# A nanobody against the PuuR regulator

The surface this nanobody covered lay on PuuR, a helix-turn-helix transcriptional regulator from Planctomycetaceae. It took in a short helix, the loop leading into it, and a neighbouring turn with exposed backbone.

The target sequence was: MTTIEEKFGKIVRQLREQQGHSQEGFASLAGVHRTYMSSIERGKVQVSIHVAQKLADALGMPLSKVFAQLEKLP

The starting nanobody was: QVQLVESGGGLVQAGGSLRLSCAVSGRISDNYFVGWFRQAPGKEREFVAGILWYSGNSYVADSAKGRFTISRDNAKNSVYLQMDSLKPEDTALYYCAALERGTGARITSASVYDYWGQGTQVTVSS

Structure prediction before any mutation:
């Protein structure tokens, strides 16, 4: 079964790629380390609300909108 | 409304440095992303680097990585592009642009930016 971390990481990766960001460039924009960004996208870490907000800020989207897209995943 | 005025362009020899400034006036909220684009003759506008107005976190295009640095001065409402190790291929008209965030627009696409400056010319001689 897909975990919430895996679903979140997938949505963040999809949105980042749709916006044309490299993983490294996006990490810089979000203010997180490149290695941590990789772990987030692969669903290997539990992400705090604070970090989720930083990712949403980097995406230029409300966090609620990011979660709305996540909830559409099977 | 947001107004952007670029300055700092000029003629420089290859290997040299220039510092571009973008003075931002008008009402700019925490949601804005300020980007630098460049356009060489006969080419489309190309994203160079940009910065989130609120956080100061930045994104630099691969062609400029390691050579260009972007920063912001809150007190002067200005964004700076420090260009080091300049090459003739960096010759272009450089534009400052502002994009209001909220829809997840692609920050590297010139077509999504709401406000543009008039540009400042950078010429790098060999």
């Amino acid at each position: 079964m897909t975990t919430i971390e895996e679903k979140f990481g997938k949505i963040v990766r999809q949105l980042r790629e749709q916006q044309g960001h490299s993983q490294e460039g996006f990490a810089s924009l979000a203010g997180v380390h490149r290695t941590y960004m990789s772990s987030i996208e692969r669903g290997k870490v539990q992400v705090s609300i604070h970090v989720a907000q930083k990712l949403a800020d980097a995406l230029g989207m409300p966090l609620s909108k990011v979660f709305a897209q996540l909830e559409k995943l099977p | 409304q947001v107004q952007l005025v670029e300055s700092g362009g000029g003629l420089v020899q290859a290997g040299g440095s220039l510092r571009l400034s973008c003075a931002v006036s008008g009402r700019i909220s925490d949601n804005y992303f300020v980007g630098w684009f460049r356009q060489a003759p006969g080419k489309e506008r190309e994203f160079v680097a940009g910065i989130l107005w609120y956080s100061g976190n930045s994104y630099v295009a691969d062609s400029a990585k390691g050579r260009f640095t972007i920063s912001r001065d809150n007190a002067k409402n200005s964004v700076y592009l420090q260009m080091d190790s300049l090459k003739p291929e960096d010759t272009a008209l450089y534009y400052c642009a502002a994009l209001e965030r909220g829809t997840g627009a692609r920050i590297t696409s010139a077509s999504v930016y709401d406000y543009w400056g008039q540009g400042t010319q950078v010429t790098v001689s060999s």

Residues are numbered sequentially along each chain, without an antibody numbering scheme. All structures and outcomes here were model predictions, and none was checked by experiment. Each round made one substitution in the binder and compared it with the reference, the best design up to that point.

## Leu29 and the CDR3 contacts

We began with glutamine in place of Phe33, a CDR1 residue that rested against the target's Leu29. That left a much weaker predicted binder, with no reliable placement on the target. A polar amide was probably a poor neighbour for leucine.

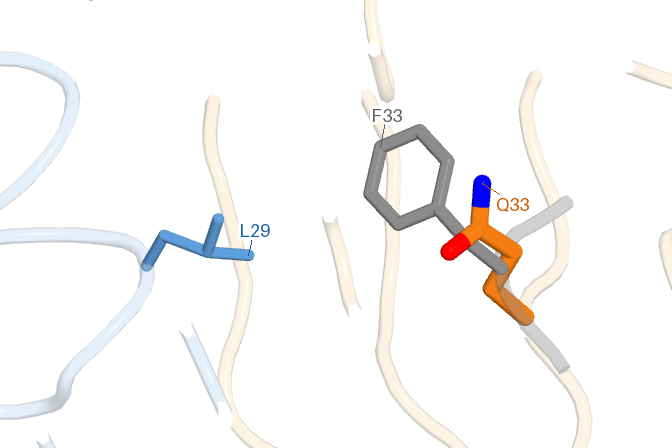
Glutamine in place of Phe33 near the target's Leu29, with the old side chain gray, the new one orange and target residues blue. Dashes in these pictures mark polar contacts in a single prediction; the discussion ignores those that don't recur across predictions.

Next came serine in place of Arg106 in CDR3. The arginine lay against the target's Gln19 and hydrogen-bonded to the backbone of Gln18. The variant was predicted to associate more readily, and it became the reference. Serine still touched Gln19 and now bonded to that residue's backbone, which suggested that a short polar side chain fitted this edge better.

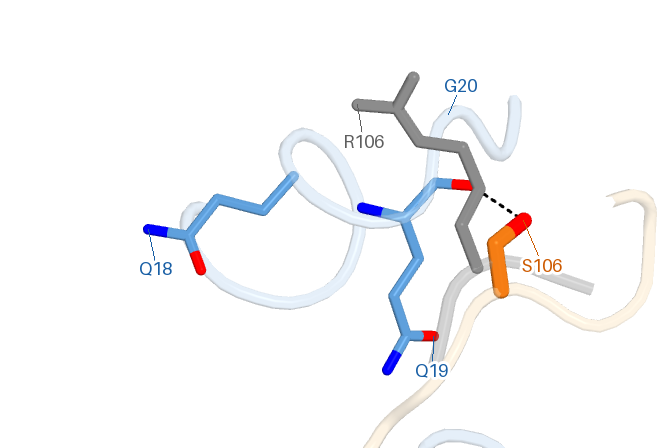
Serine in place of Arg106, beside the target's Gln18, Gln19 and Gly20.

Then we had leucine in place of Gly104, whose backbone hydrogen-bonded to the target's Gln19 and Gly60. The computed consequence for complex formation was a large loss. No dependable pose emerged, perhaps because a loop lying this close had no room for a side chain.

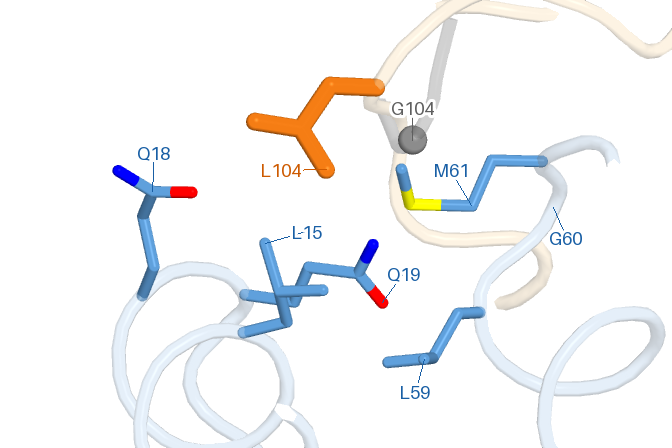
Leucine in place of Gly104, with the target's Gln19, Leu59 and Gly60 nearby.

The following round put leucine in place of Arg101. In the reference, this arginine leaned on the target's Gly60 and bonded to the backbone of Asp57. Per the model, binding moved sharply downward, and the complex became uncertain. Leucine's side chain cannot donate a hydrogen bond, so the loop had plausibly lost an anchor.

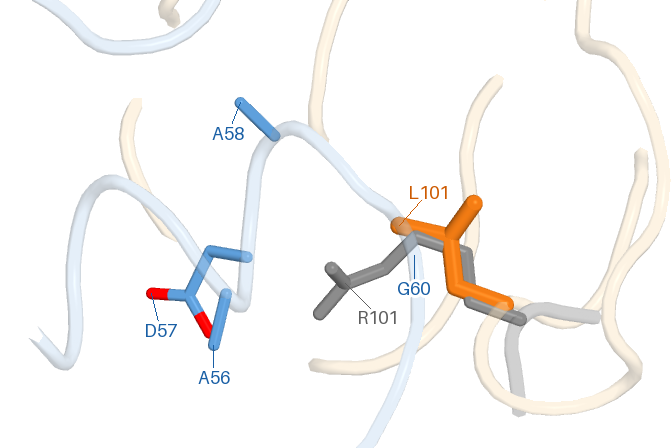
Leucine in place of Arg101, overlaid on the earlier pose near the target's Asp57, Ala58 and Gly60.

One step along came leucine in place of Gly102, which paired backbone to backbone with the target's Gly60. This greatly reduced predicted binding. The model found no convincing arrangement, and I would suspect that the pairing needed glycine's small size or flexibility.

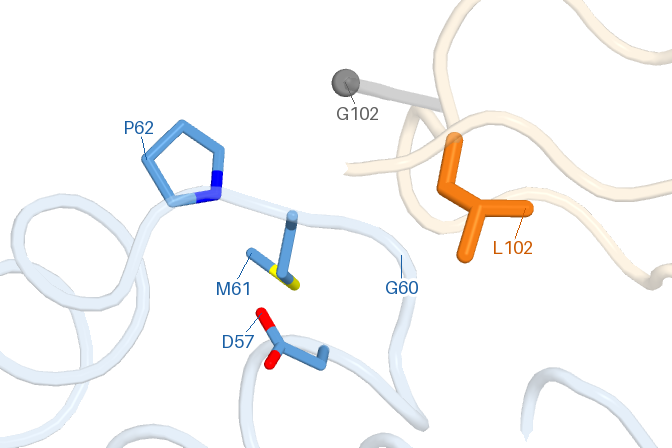
Leucine in place of Gly102, overlaid on the earlier pose by the target's Gly60, Met61 and Pro62.

## Around Leu29 and His21

In CDR2, we looked at serine in place of Asn57, which both touched the target's Leu29 and bonded to its backbone. The result was a far weaker predicted binder without a settled pose. Serine can form hydrogen bonds, but it may have been too short to make this one.

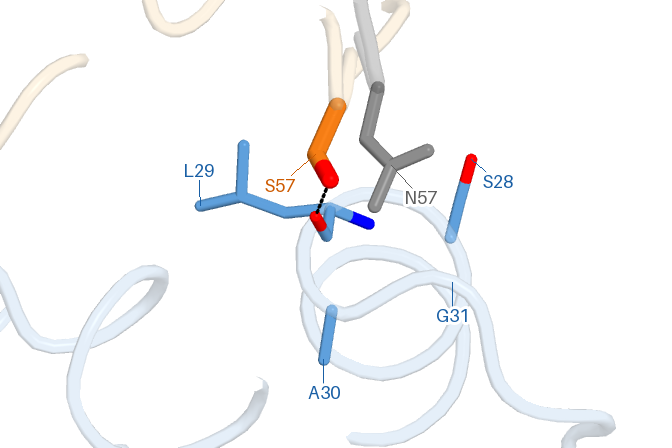
Serine in place of Asn57, near the target's Ser28, Leu29 and Ala30.

Back in CDR3 came histidine in place of Ile107, which sat against the target's His21. This variant was expected to associate far less readily, and its position was unresolved. A flat, polar ring probably could not reproduce isoleucine's nonpolar fit.

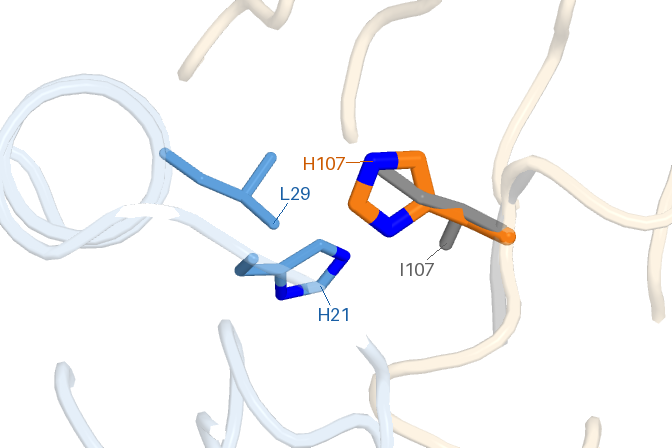
Histidine in place of Ile107, overlaid on the earlier pose beside the target's His21 and Leu29.

We then returned to CDR1, with leucine in place of Phe33, the ring resting on the target's Leu29. For complex formation, the prediction was a gain, and this became the reference, with Ser106 retained. Leu33 only grazed Leu29, but the binder's Tyr59 now reached that residue, and its Ser58 gained a backbone pairing with it. A smaller, still nonpolar side chain may have let CDR2 settle closer.

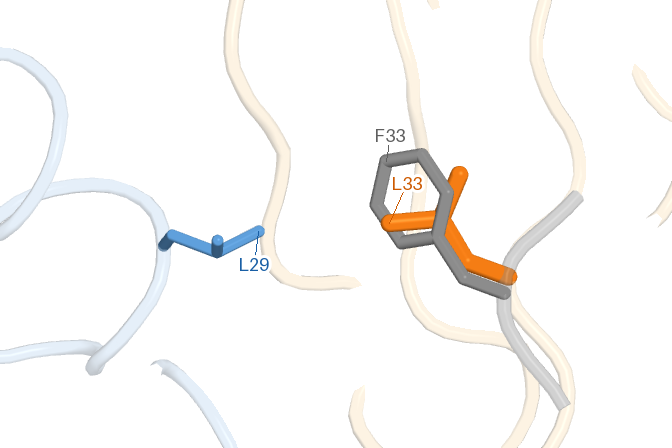
Leucine in place of Phe33, next to the target's Leu29.

The next substitution was isoleucine in place of Thr108, a CDR3 residue with no lasting hold on the target. Modelled binding moved strongly upward, so Ile108 joined Leu33 and Ser106 in the reference. It lay against the target's Gly20, while the binder's Tyr59 reached Phe26 and the backbone of its Ile107 bonded to His21. Glycine leaves the main chain exposed, and covering it with a larger nonpolar group may have steadied the surrounding contacts.

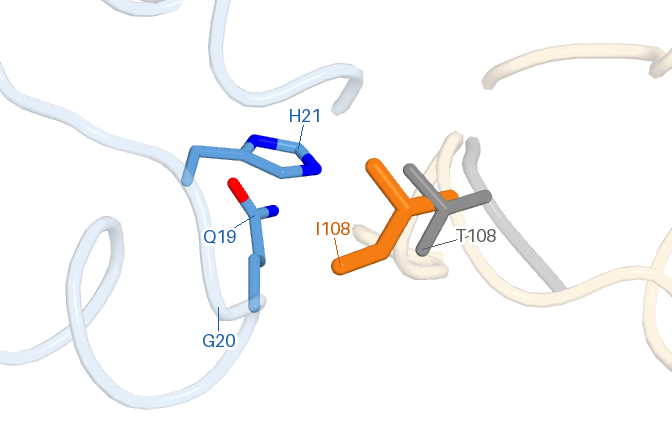
Isoleucine in place of Thr108, by the target's Gln19, Gly20 and His21.

We followed with leucine in place of Ser58, whose backbone bonded to the target's Ser28 and Leu29. In this binder, that cut predicted binding severely and left no trustworthy pose. Although the bonds came from the backbone, extra bulk could have kept CDR2 from approaching closely enough.

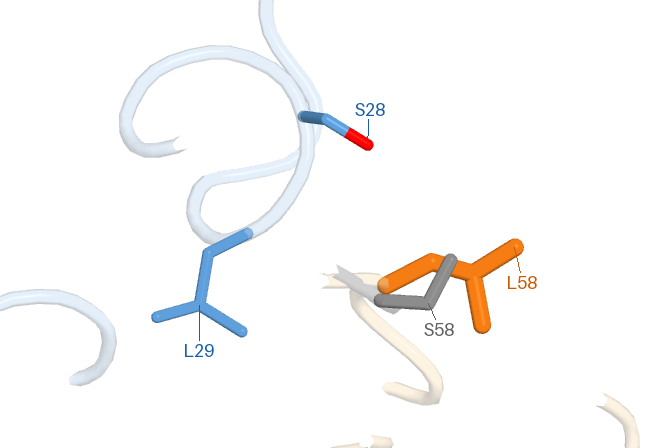
Leucine in place of Ser58, overlaid on the earlier pose at the target's Ser28 and Leu29.

Then came glutamine in place of Leu33, which only brushed the target's Leu29. It left a much weaker binder in the model. Gln33 made no persistent contact, and the binder's Tyr59 and Lys65 lost their packing on Phe26 and Glu24, respectively. CDR3 shifted too: Arg101 traded the backbone of the target's Leu59 for that of Asp57, Ala105 paired with Leu59, and Ile107 reached Leu29. Taken with the earlier glutamine, this suggested that position 33 needed to be nonpolar to support its neighbours.

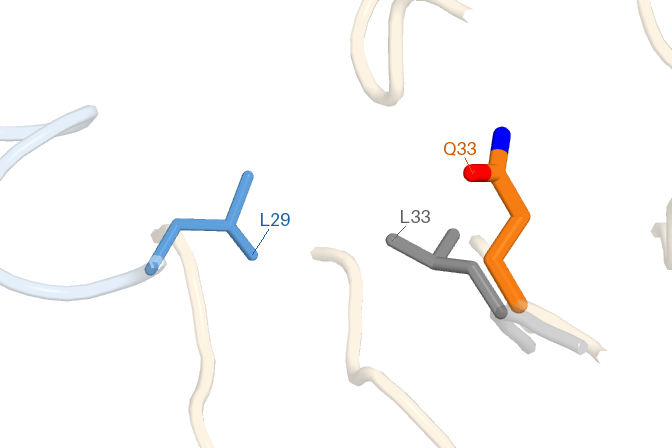
Glutamine in place of Leu33, near the target's Leu29.

## The Gln19 edge and the CDR2 face

Here we took glutamine in place of Ser106, which touched the target's Gln19 and bonded to its backbone. The variant was predicted to associate much less readily, with no clear docking arrangement. Polarity alone seemed insufficient, and the longer side chain may have overshot serine's partner.

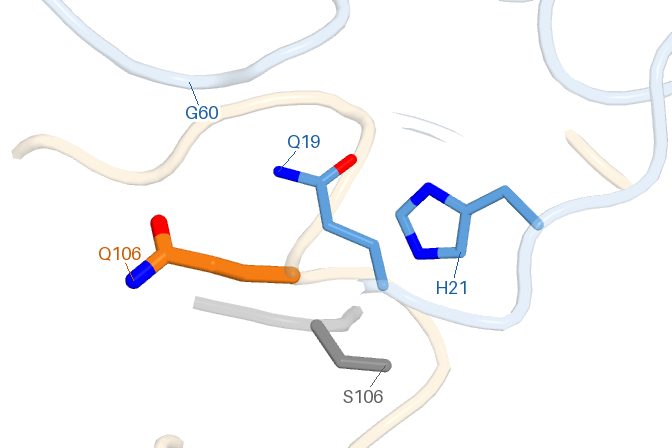
Glutamine in place of Ser106, overlaid on the earlier pose near the target's Gln19, His21 and Gly60.

Next was leucine in place of Asn57, the residue holding the target's Leu29 by both packing and a hydrogen bond. The computed effect on complex formation was a heavy loss, and no credible pose remained. Leucine had roughly the size but no polar group, whereas serine had been polar but short. The site apparently needed both reach and hydrogen bonding.

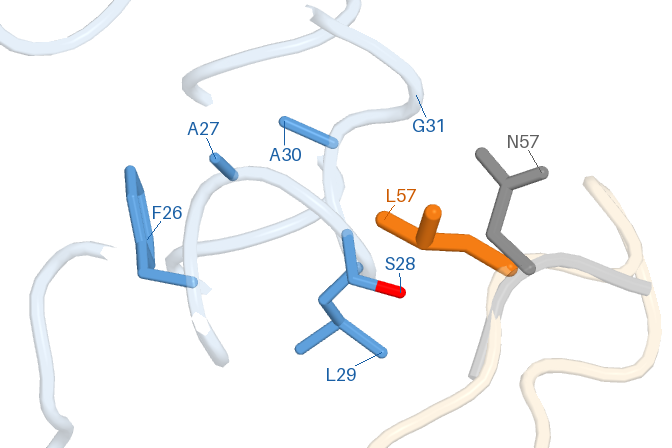
Leucine in place of Asn57, overlaid on the earlier pose along the target's Phe26 to Gly31.

Another round put phenylalanine in place of Ser106, again at the contact with the target's Gln19. According to the model, binding fell steeply, and the nanobody could not be placed with confidence. The ring added bulk and removed the hydroxyl, either of which could have mattered.

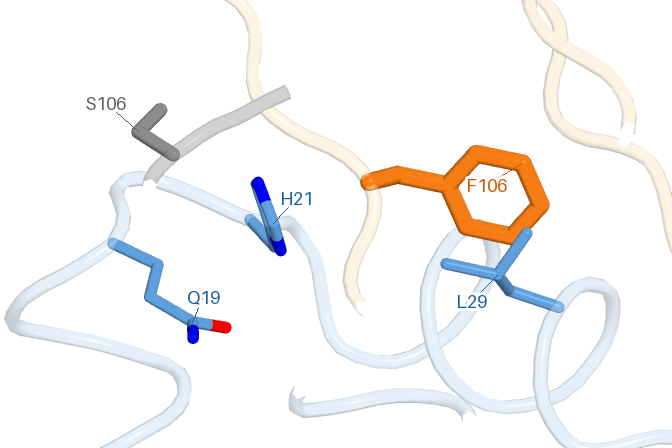
Phenylalanine in place of Ser106, overlaid on the earlier pose by the target's Gln19, His21 and Leu29.

We moved to arginine in place of Tyr59. This CDR2 tyrosine spread across the target's His21, Gly25, Phe26 and Leu29, and bonded to the backbone of Ser22. The substitution greatly reduced expected binding and gave no secure pose. A flexible, charged chain was probably a poor replacement for a broad ring on this largely nonpolar patch.

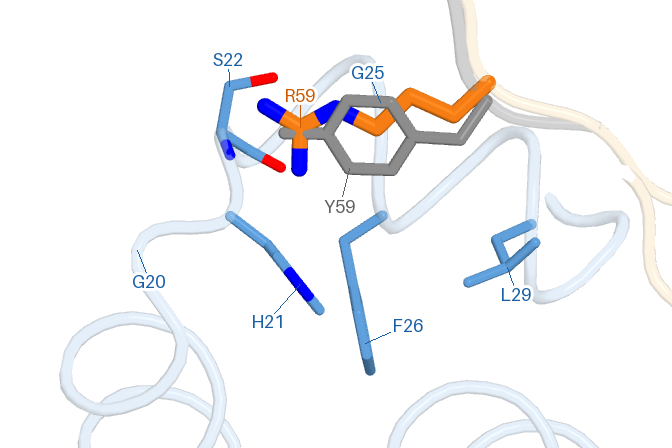
Arginine in place of Tyr59, overlaid on the earlier pose among the target's His21, Ser22, Gly25, Phe26 and Leu29.

Then came arginine in place of Ser106, exchanging the serine bonded to the target's Gln19 for the starting residue. This left a far weaker predicted binder. Arginine still touched Gln19 but lacked the hydrogen bond. Elsewhere, the binder's Tyr59 and Lys65 lost their packing on Phe26 and Glu24, and Ile107 lost its bond to His21. Every larger residue tried here had fared worse than serine, which pointed to a tight fit.

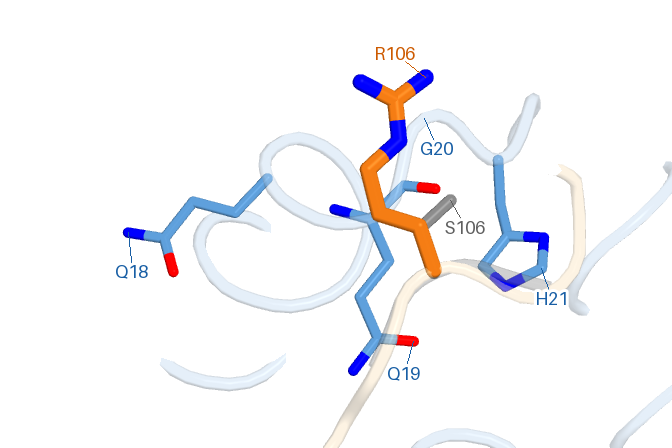
Arginine in place of Ser106, beside the target's Gln18 to His21.

We also examined phenylalanine in place of Tyr59, keeping the ring that covered the target's His21, Gly25, Phe26 and Leu29 while removing its hydroxyl. The variant was computed to associate far less readily, and its pose was unreliable. That implicated the hydroxyl's bond to the Ser22 backbone. With the arginine result, it suggested that ring and hydroxyl worked together.

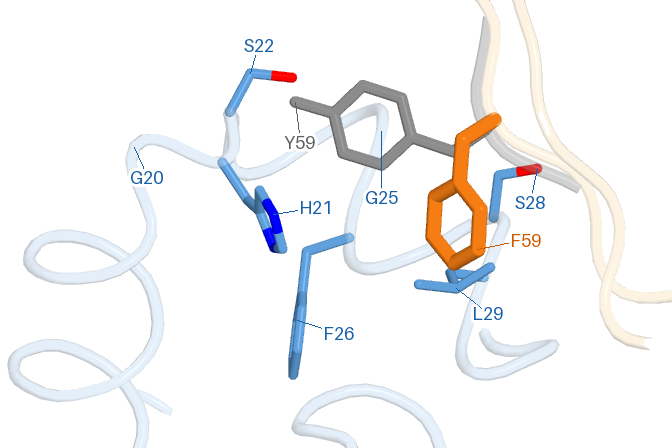
Phenylalanine in place of Tyr59, overlaid on the earlier pose near the target's His21, Ser22, Gly25 and Phe26.

This round put arginine in place of Gly102, the backbone partner of the target's Gly60. The predicted consequence was a large loss in complex formation. Arg102 scarcely met Gly60, the binder's Gly104 lost its bonds to Gln19 and Gly60, and its Tyr59 came off Phe26. Since leucine had also fared badly, the likely problem was having a side chain here at all.

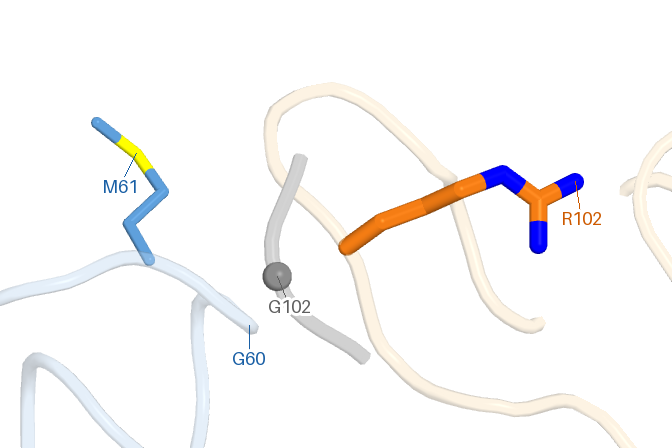
Arginine in place of Gly102, at the target's Gly60 and Met61.

## The interface as a whole

The best design carried leucine in place of Phe33, serine in place of Arg106 and isoleucine in place of Thr108. It was predicted to bind far better than the start, with a confidently modelled interface.

Its sequence was: QVQLVESGGGLVQAGGSLRLSCAVSGRISDNYLVGWFRQAPGKEREFVAGILWYSGNSYVADSAKGRFTISRDNAKNSVYLQMDSLKPEDTALYYCAALERGTGASIISASVYDYWGQGTQVTVSS

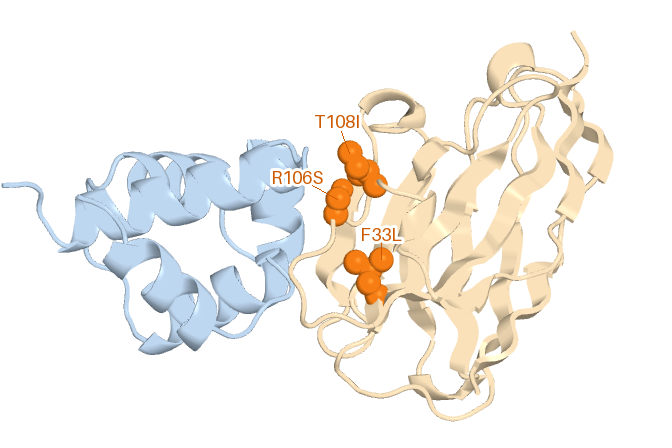
The final complex, with the target pale blue, the binder pale orange and the side chains that differ from the start as orange spheres.

So what did this target want? Around its His21 and Leu29, the predictions favored the binder's Tyr59 with both ring and hydroxyl, Asn57 with its amide, and a small Ser58, supported by a modest nonpolar residue at position 33. The binder's Leu52 packed on Leu29 and its Lys65 formed a salt bridge with Glu24, though neither was varied.

At the target's Gly60 turn, they favored close backbone pairing through the binder's Gly102, Thr103 and Gly104, with Arg101 donating hydrogen bonds. Along the target's Gln19 to His21, they favored a small polar Ser106 followed by nonpolar Ile107 and Ile108. The changes to avoid, by these predictions, were added bulk at binder positions 58, 102, 104 and 106, polar replacements at 33 and 107, and loss of the side-chain hydrogen bonds at 57, 59 and 101.